Mutating an antibody Fv against a Cloacibacterium sigma factor

The target was a sigma-70 family RNA polymerase sigma factor from Cloacibacterium: MNFKELISSCLQKNAQSQRELYDYLAPRLFGTCLKYAQNQDDAKDYFQESFILIFKNLHQFNFKSDLFFWAKKITINHCISQLKKNKNLAFTDLETIETHEEINEEEEFSIDQLLKLVQELPTQYKMVFNLYVLDHYSHREIAEMLNISEGTSKSNLSRAKMILKQKITSQQKNTLYYHEK

The starting Fv, numbered sequentially along each chain: VH: QVQLVQSGAEVKKPGASVKVSCKASGYTFTSYVISWVRQAPGQGIEWMGWIDPKDGQANYAQKVQGRVTMTTDRSTSTAYMDLRSLRSDDTAVYYCARVEGERSLDYYIPISIDVWGQGTTVTVSS VL: DVVMTQSPLSLPVTLGQPASISCRSSQSLLLILTRARRNWFQQRPGQSPRRLIYKVSNLDSGVPDRFSGSGSGTDFTLKISRVEAEDVGFYYCMQGLLDRITFGGGTKVEIK

Computed backbone of the complex, before any changes:
């Protein structure tokens, strides 16, 4: 696919080219919205809103980066902006002693099971976990995006990891029960 | 009888481009991601990136970002790696490889490589 | 990016004796939570890599049972219980991440 031709045609408002760009981006960007949104209806709203922003900003894309990752950043920023409107968010300021919480054993645990547990996290921990672990943002970038300190970003990540470890351990005990049947 | 068959050896001058093909057979082409790696003489294996034939999304290693394009043609079950602005240190054997993995949310989550192409030698010299 | 440190880089071995190659990942968290992403490959001179071990410890089809894999935390290991002449060549660990693959630097196994 020649993205320079496609984007140039989209900027000229060619409807077929706009549909081709949408079809190229949509499946994965919806997945992005699903992992940040609290429910499927919100994910659909964020997804549609993100596409409006992508087309609005398409003239700024400079071909120095991958088109999908450029569009994904716009989508993530929009999801985060919508989640920050939730005034119930409270980022933990408690200093977490760095890292004794590593999982001590290798367990047979699928990545899909992990991602499902991440969706069950409180919103502030899910946001920091998704941004840092899944989407590879630095703590400095997260701090800027969430308007918190780098230390707060690190402590909320540590709490997310702790909650996930407890959930993983609990599921592993249930697996041993099934194994005996 | 899963196979990945690559195009033949290439000799190129610095500044040129090379496009290596990888024809897949014996499986549903869109069910697996195709990775590209290279191995310079006497060196280890370097991951270059992958292409997902299902949606055409590529992900590139940082070292080659901006010089490489990975594509697929579903109608011929063929993956392509196009490396531009060649330098002498791009001299290597290039492999395509089928990646076992899972699609989850907006990621492909790799598990292993179960099938390798035979390799394509690319020599870049003056 | 995640760095895979493979050691040793060169492993001279005596026929019939055990051998061990290790890899360490610079990233510890999510890779530890899944066993399915740790692999070992053998590459004989002039050939494509061949998978030996997948999912930490599962032998691939046709791989002799003198090969074994294990791992815990950020570390994983390939062992050969009794080295044979056909085991000469290069060995690479590999680890999958979210949307990426990382290879170790390789270990040349050769007979003393």
């Amino acid at each position: 696919m020649n993205f320079k031709e496609l984007i140039s045609s989209c900027l000229q408002k060619n409807a077929q080219s706009q549909r081709e760009l949408y079809d190229y981006l949509a499946p994965r960007l919806f997945g992005t919205c699903l992992k940040y949104a609290q429910n499927q209806d919100d994910a659909k709203d964020y997804f549609q809103e993100s596409f409006i922003l992508i087309f609005k900003n398409l003239h700024q894309f400079n071909f120095k980066s991958d088109l999908f990752f450029w569009a994904k950043k716009i989508t993530i920023n929009h999801c985060i902006s919508q989640l920050k409107k939730n005034k119930n968010l409270a980022f933990t300021d408690l200093e977490t002693i760095e890292t004794h919480e590593e999982i001590n054993e290798e367990e047979e645990f699928s990545i899909d099971q992990l991602l499902k547990l991440v969706q069950e996290l409180p919103t502030q921990y899910k946001m920091v976990f998704n941004l840092y672990v899944l989407d590879h943002y630095s703590h400095r970038e997260i701090a800027e995006m969430l308007n918190i300190s780098e230390g707060t970003s690190k402590s909320n990540l540590s709490r997310a990891k702790m909650i996930l470890k407890q959930k993983i351990t609990s599921q592993q005990k249930n697996t041993l029960y099934y194994h005996e049947k | 009888q899963v196979q990945l068959v690559q195009s033949g050896a290439e000799v190129k001058k610095p500044g040129a481009s090379v496009k290596v093909s990888c024809k897949a057979s014996g499986y549903t082409f869109t069910s697996y991601v195709i990775s590209w790696v290279r191995q310079a003489p006497g060196q280890g294996i370097e991951w270059m990136g992958w292409i997902d034939p299902k949606d055409g999304q590529a992900n590139y290693a940082q070292k080659v970002q901006g010089r490489v394009t990975m594509t697929t043609d579903r109608s011929t079950s063929t993956a392509y790696m196009d490396l531009r602005s060649l330098r002498s240190d791009d001299t290597a054997v290039y492999y395509c490889a089928r990646v076992e993995g899972e699609r989850s949310l907006d990621y492909y989550i790799p598990i292993s490589i179960d099938v390798w192409g035979q390799g394509t030698t690319v020599t870049v010299s003056s | 990016d995640v760095v895979m440190t493979q050691s040793p880089l060169s492993l001279p071995v005596t026929l019939g004796q055990p051998a061990s190659i290790s890899c360490r990942s610079s990233q510890s968290l999510l890779l530890i939570l899944t066993r399915a992403r740790r692999n070992w490959f053998q590459q004989r001179p002039g050939q494509s890599p061949r998978r030996l071990i997948y999912k930490v410890s599962n032998l691939d089809s046709g791989v002799p049972d003198r090969f074994s894999g294990s791992g815990s935390g950020t570390d994983f290991t390939l062992k050969i219980s009794r080295v044979e002449a056909e085991d000469v060549g290069f060995y690479y660990c590999m680890q999958g991440l979210l949307d990426r693959i990382t290879f170790g630097g390789g270990t040349k196994v050769e007979i003393k």

All structures and binding effects here came from computational prediction, not laboratory measurement.

Step 1 logged light R35→S in CDR-L1, where the arginine grazed target E106. Predicted affinity worsened, and the variant had no reliable placement. Serine probably gave up a useful attraction to this acidic loop. The starting design remained the template.

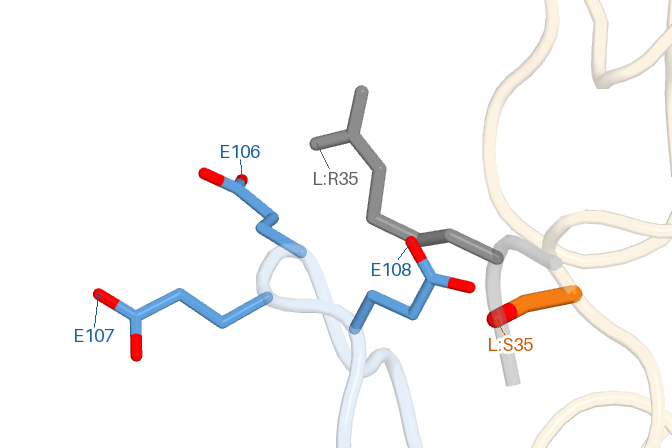
Light R35→S beside target E106, E107 and E108, with the old side chain gray, the new one orange and target residues blue. Here and below, any dashes link polar atoms that lie close in one sampled model; the description keeps to bonds found in a majority of the models.

In step 2, heavy Q57→K replaced a CDR-H2 glutamine that hydrogen-bonded to target Y24 and lay against R28 and F68. The mutation seemed to diminish modelled affinity and was dropped. Its position was uncertain, but a positive charge near target R28 may have been unwelcome.

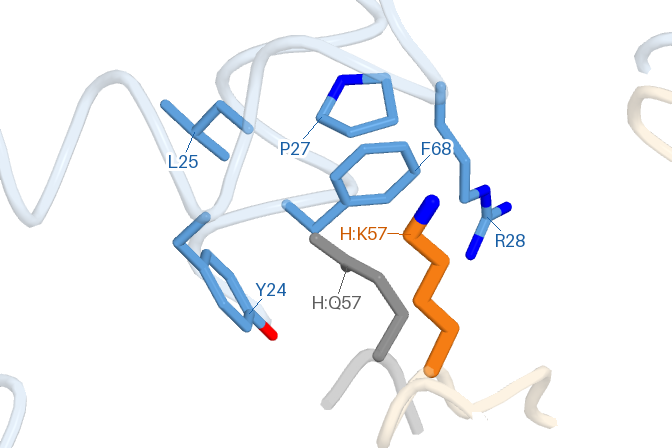
Heavy Q57→K with target Y24, R28 and F68.

Step 3 combined light T34→Y, R35→Y and R37→Y in CDR-L1, whose old residues brushed target F109, E106 and I111, respectively. For this variant, predicted binding strength shrank, and the template stayed. No dependable structure emerged. Added bulk or lost positive charge beside the acidic loop could have been responsible.

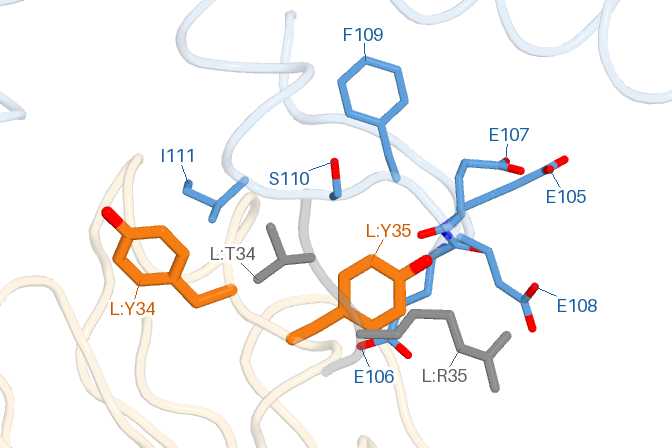
Light T34→Y and R35→Y laid onto the earlier pose, near target E106 and F109.

Step 4 concerned heavy I109→Y and light R38→F. The CDR-H3 isoleucine rested on target I111, while the CDR-L1 arginine had no lasting target contact. The pair greatly helped predicted binding and entered the template. Heavy Y109 reached both I111 and L115, and heavy E102 gained a hydrogen bond to the I111 backbone. Light F38 made no stable contact. Fuller coverage of the hydrophobic patch was a plausible cause, though neither mutation was tested alone.

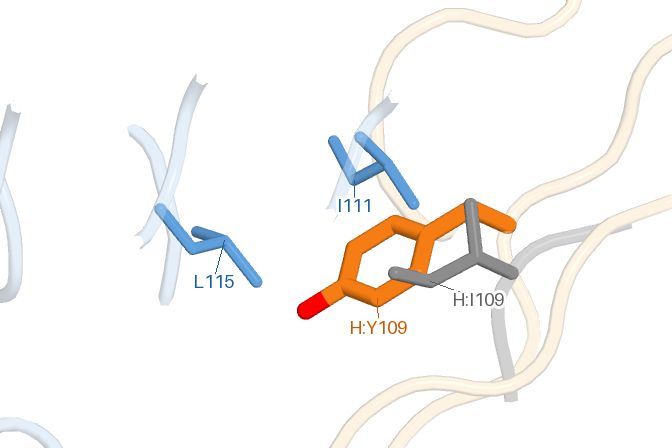
Heavy I109→Y with target I111 and L115.

Step 5 paired heavy E102→N and D106→Y in CDR-H3. The glutamate touched target S110 and bonded to the I111 backbone; the aspartate hydrogen-bonded to target R28 and T32. The result was a predicted affinity loss, so neither was kept. N102 disengaged, and Y106 lay against target G31, L34 and L115. That nonpolar contact apparently could not replace the lost hydrogen bonds.

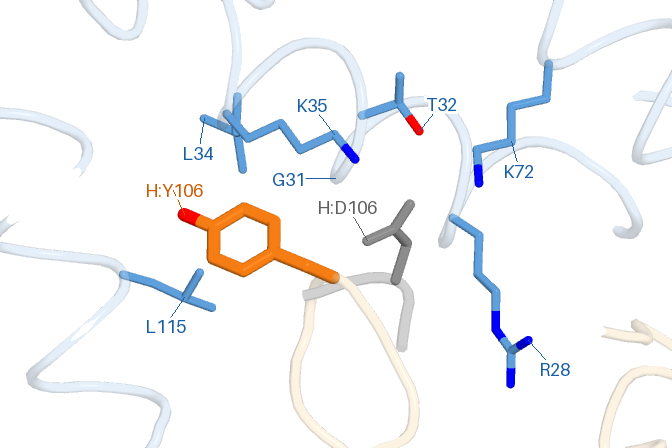
Heavy D106→Y with target R28, G31, T32, L34 and L115.

Step 6 logged heavy S104→D and L105→I in CDR-H3. The serine hydrogen-bonded to target D112, and the leucine leaned on target K35. Predicted affinity worsened sharply, and both were discarded. No credible arrangement was found. Aspartate might have repelled D112, and isoleucine, branching closer to the backbone, might have fitted poorly.

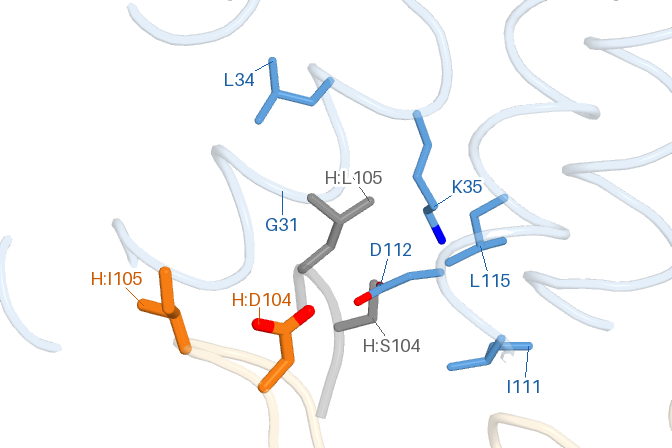
Heavy S104→D and L105→I laid onto the earlier pose, near target K35 and D112.

Step 7 tried heavy Q57→W, where glutamine bonded to the target Y24 backbone and contacted R28 and F68. It seemed to leave modelled affinity intact, and the template was unchanged. Tryptophan kept R28 and F68 but lost Y24, suggesting an even trade of a hydrogen bond for aromatic surface.

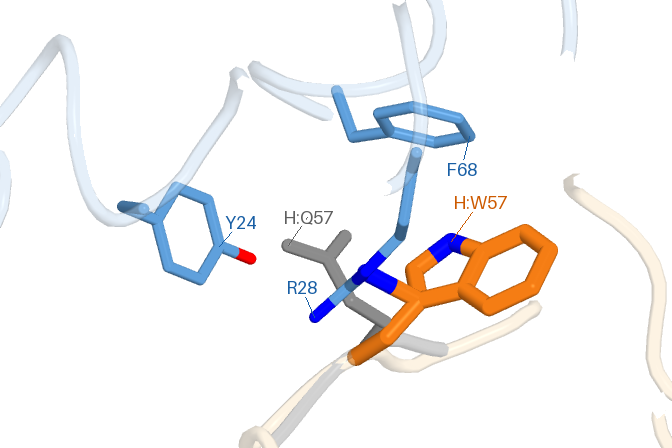
Heavy Q57→W with target Y24, R28 and F68.

Step 8 joined heavy Y109→D with light L33→V. The tyrosine covered target I111 and L115, and the CDR-L1 leucine met target F109 and L114. Predicted binding strength shrank for this variant, which was set aside. D109 retained only I111, V33 fell out of contact, and heavy S104 lost its bond to target D112. Both shorter side chains probably left hydrophobic surface uncovered.

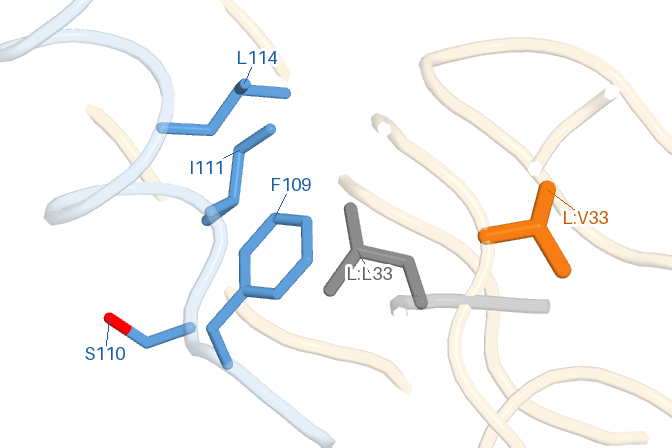
Light L33→V with target F109 and L114.

Step 9 examined heavy S104→D alone, at the serine bonded to target D112. It badly hurt predicted binding and was not kept. The complex could not be modelled with confidence. This mutation was thus enough to explain step 6, most likely by setting one carboxylate against another.

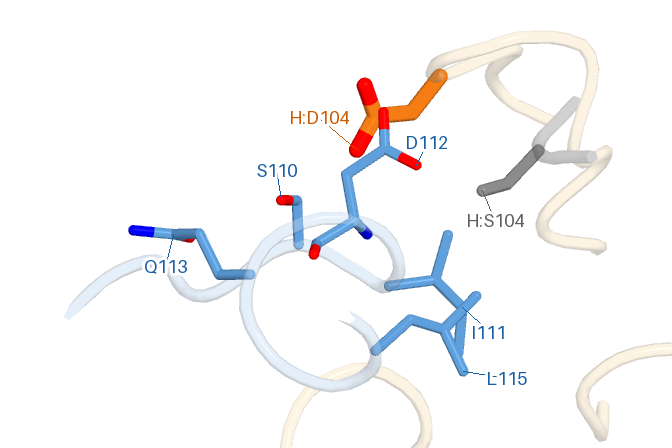
Heavy S104→D laid onto the earlier pose, near target I111, D112 and Q113.

Step 10 combined heavy Y109→D with light I32→L and L98→P. The tyrosine contacted target I111 and L115, the CDR-L1 isoleucine I103 and F109, and the CDR-L3 leucine V133 and L134. A large predicted affinity loss followed, and the template stood. Without a trustworthy structure the cause was unclear, although charge on a hydrophobic patch and a proline constraining CDR-L3 were both suspects.

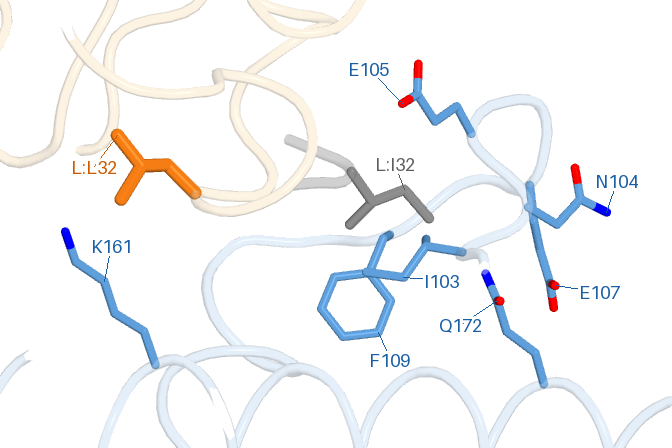
Light I32→L laid onto the earlier pose, near target I103 and F109.

Step 11 logged light D99→Y in CDR-L3, where aspartate hydrogen-bonded to target H136. Predicted affinity worsened, and the aspartate stayed. Tyrosine found no consistent partner, and neighboring light R100 also lost H136. The bulky ring probably disrupted this polar attachment.

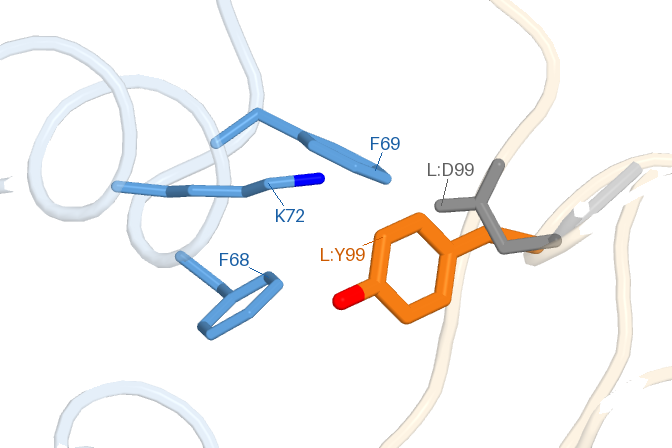
Light D99→Y, with the old binder laid onto the new pose and target F68, F69 and K72 drawn.

In step 12, heavy A58→R replaced a CDR-H2 alanine that only skimmed target R28. It seemed to leave computed affinity about level and was not adopted. The arginine formed a salt bridge with target D66, but heavy D52 and D55 lost theirs with R28. Gain and loss may have cancelled.

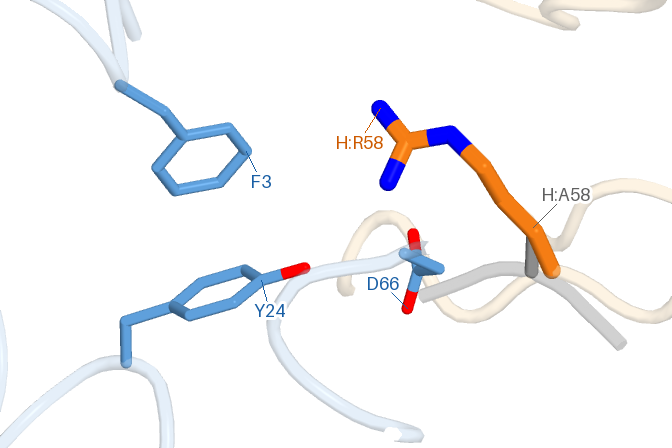
Heavy A58→R with target F3, Y24 and D66.

Step 13 combined heavy Y109→N with light R35→Q and L98→E. The tyrosine sat on target I111 and L115, the arginine formed a salt bridge with E106, and the leucine touched V133 and L134. For this variant, predicted binding strength shrank greatly, and none was retained. Its placement was unresolved. Lost hydrophobic cover, a lost salt bridge or new negative charge near target D135 could each have contributed.

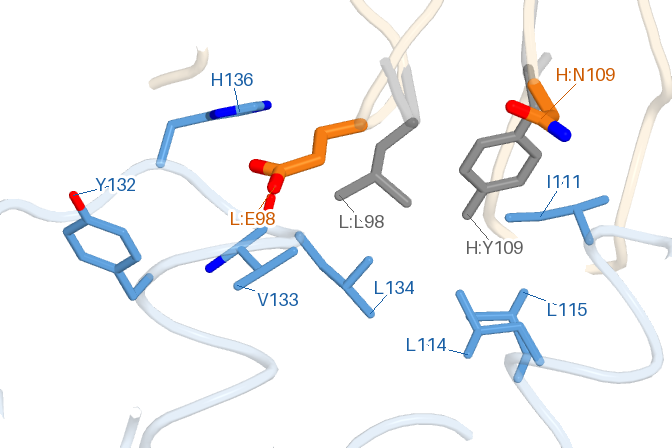
Heavy Y109→N and light L98→E laid onto the earlier pose, near target I111, L115, V133 and L134.

Step 14 turned to heavy Y107→H in CDR-H3, where tyrosine hydrogen-bonded to target K72 and D135. It helped predicted binding and joined the template. Histidine kept those bonds and added others to target K35 and the L134 backbone, while heavy D106 regained a salt bridge with K72. The smaller ring, able to donate and accept hydrogen bonds, probably suited this cluster of mixed charges.

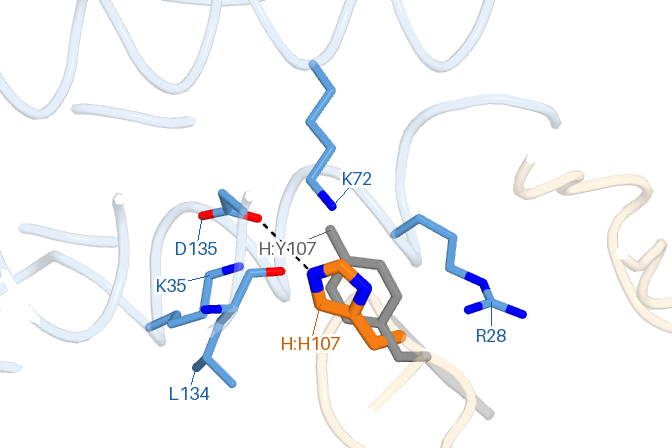
Heavy Y107→H with target K35, K72, L134 and D135.

Step 15 combined heavy Q57→W and L105→Y with light L98→S. The glutamine contacted target R28 and F68, the heavy-chain leucine G31, L34, K35 and L115, and the light-chain leucine V133. The result was a predicted affinity gain, and all three were carried forward. W57 extended to target L25 and L29 and bonded to the Y24 backbone. Y105 kept the leucine's contacts and added Q119. S98 hydrogen-bonded to H136 and the backbone of V133 and L134. Broader aromatic contact and new polar bonds may both have helped, but Q57→W had been neutral alone on an earlier template, and the others were never isolated.

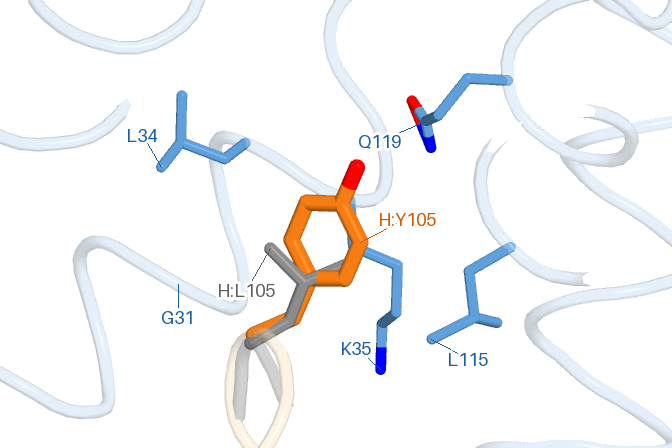
Heavy L105→Y with target G31, L34, K35, L115 and Q119.

The best design carried heavy Q57→W, L105→Y, Y107→H and I109→Y with light R38→F and L98→S. It had a confidently modelled interface and was predicted to bind far better than the start: VH: QVQLVQSGAEVKKPGASVKVSCKASGYTFTSYVISWVRQAPGQGIEWMGWIDPKDGWANYAQKVQGRVTMTTDRSTSTAYMDLRSLRSDDTAVYYCARVEGERSYDHYYPISIDVWGQGTTVTVSS VL: DVVMTQSPLSLPVTLGQPASISCRSSQSLLLILTRARFNWFQQRPGQSPRRLIYKVSNLDSGVPDRFSGSGSGTDFTLKISRVEAEDVGFYYCMQGLSDRITFGGGTKVEIK

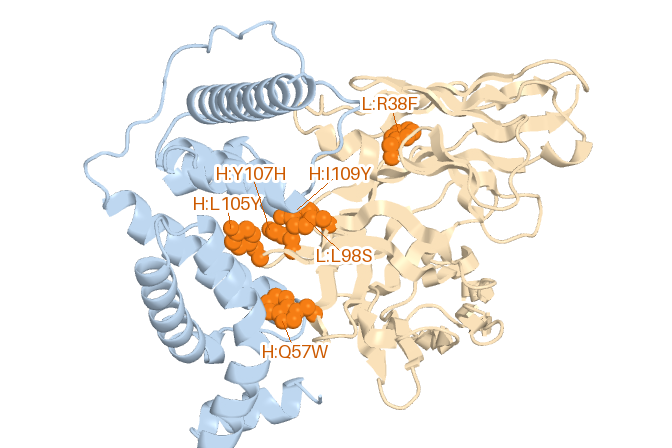
The final complex, with the target pale blue, the binder pale orange and side chains that differ from the start as orange spheres.

The predictions favored large hydrophobic or aromatic side chains over the target's nonpolar surfaces: tyrosines at heavy 105 and 109 around L34, I111 and L115, and light I32 and L33 along I103, F109 and L114. Heavy 57 accepted glutamine or tryptophan beside R28 and F68.

Polar sites favored matched partners. Heavy D52 and D55 paired with target R28, heavy D106 with K35 and K72, and light R35 with E105 and E106. Compact hydrogen-bonding residues suited the rest: heavy S104 at D112, heavy H107 between K35 and D135, and light S98 and D99 near H136.

The clearest thing to avoid was aspartate at heavy 104. The predictions also disfavored lysine at heavy 57, tyrosine at light 99 and removing the arginine at light 35. Small polar residues at heavy 109 fared poorly too, though only ever alongside other mutations.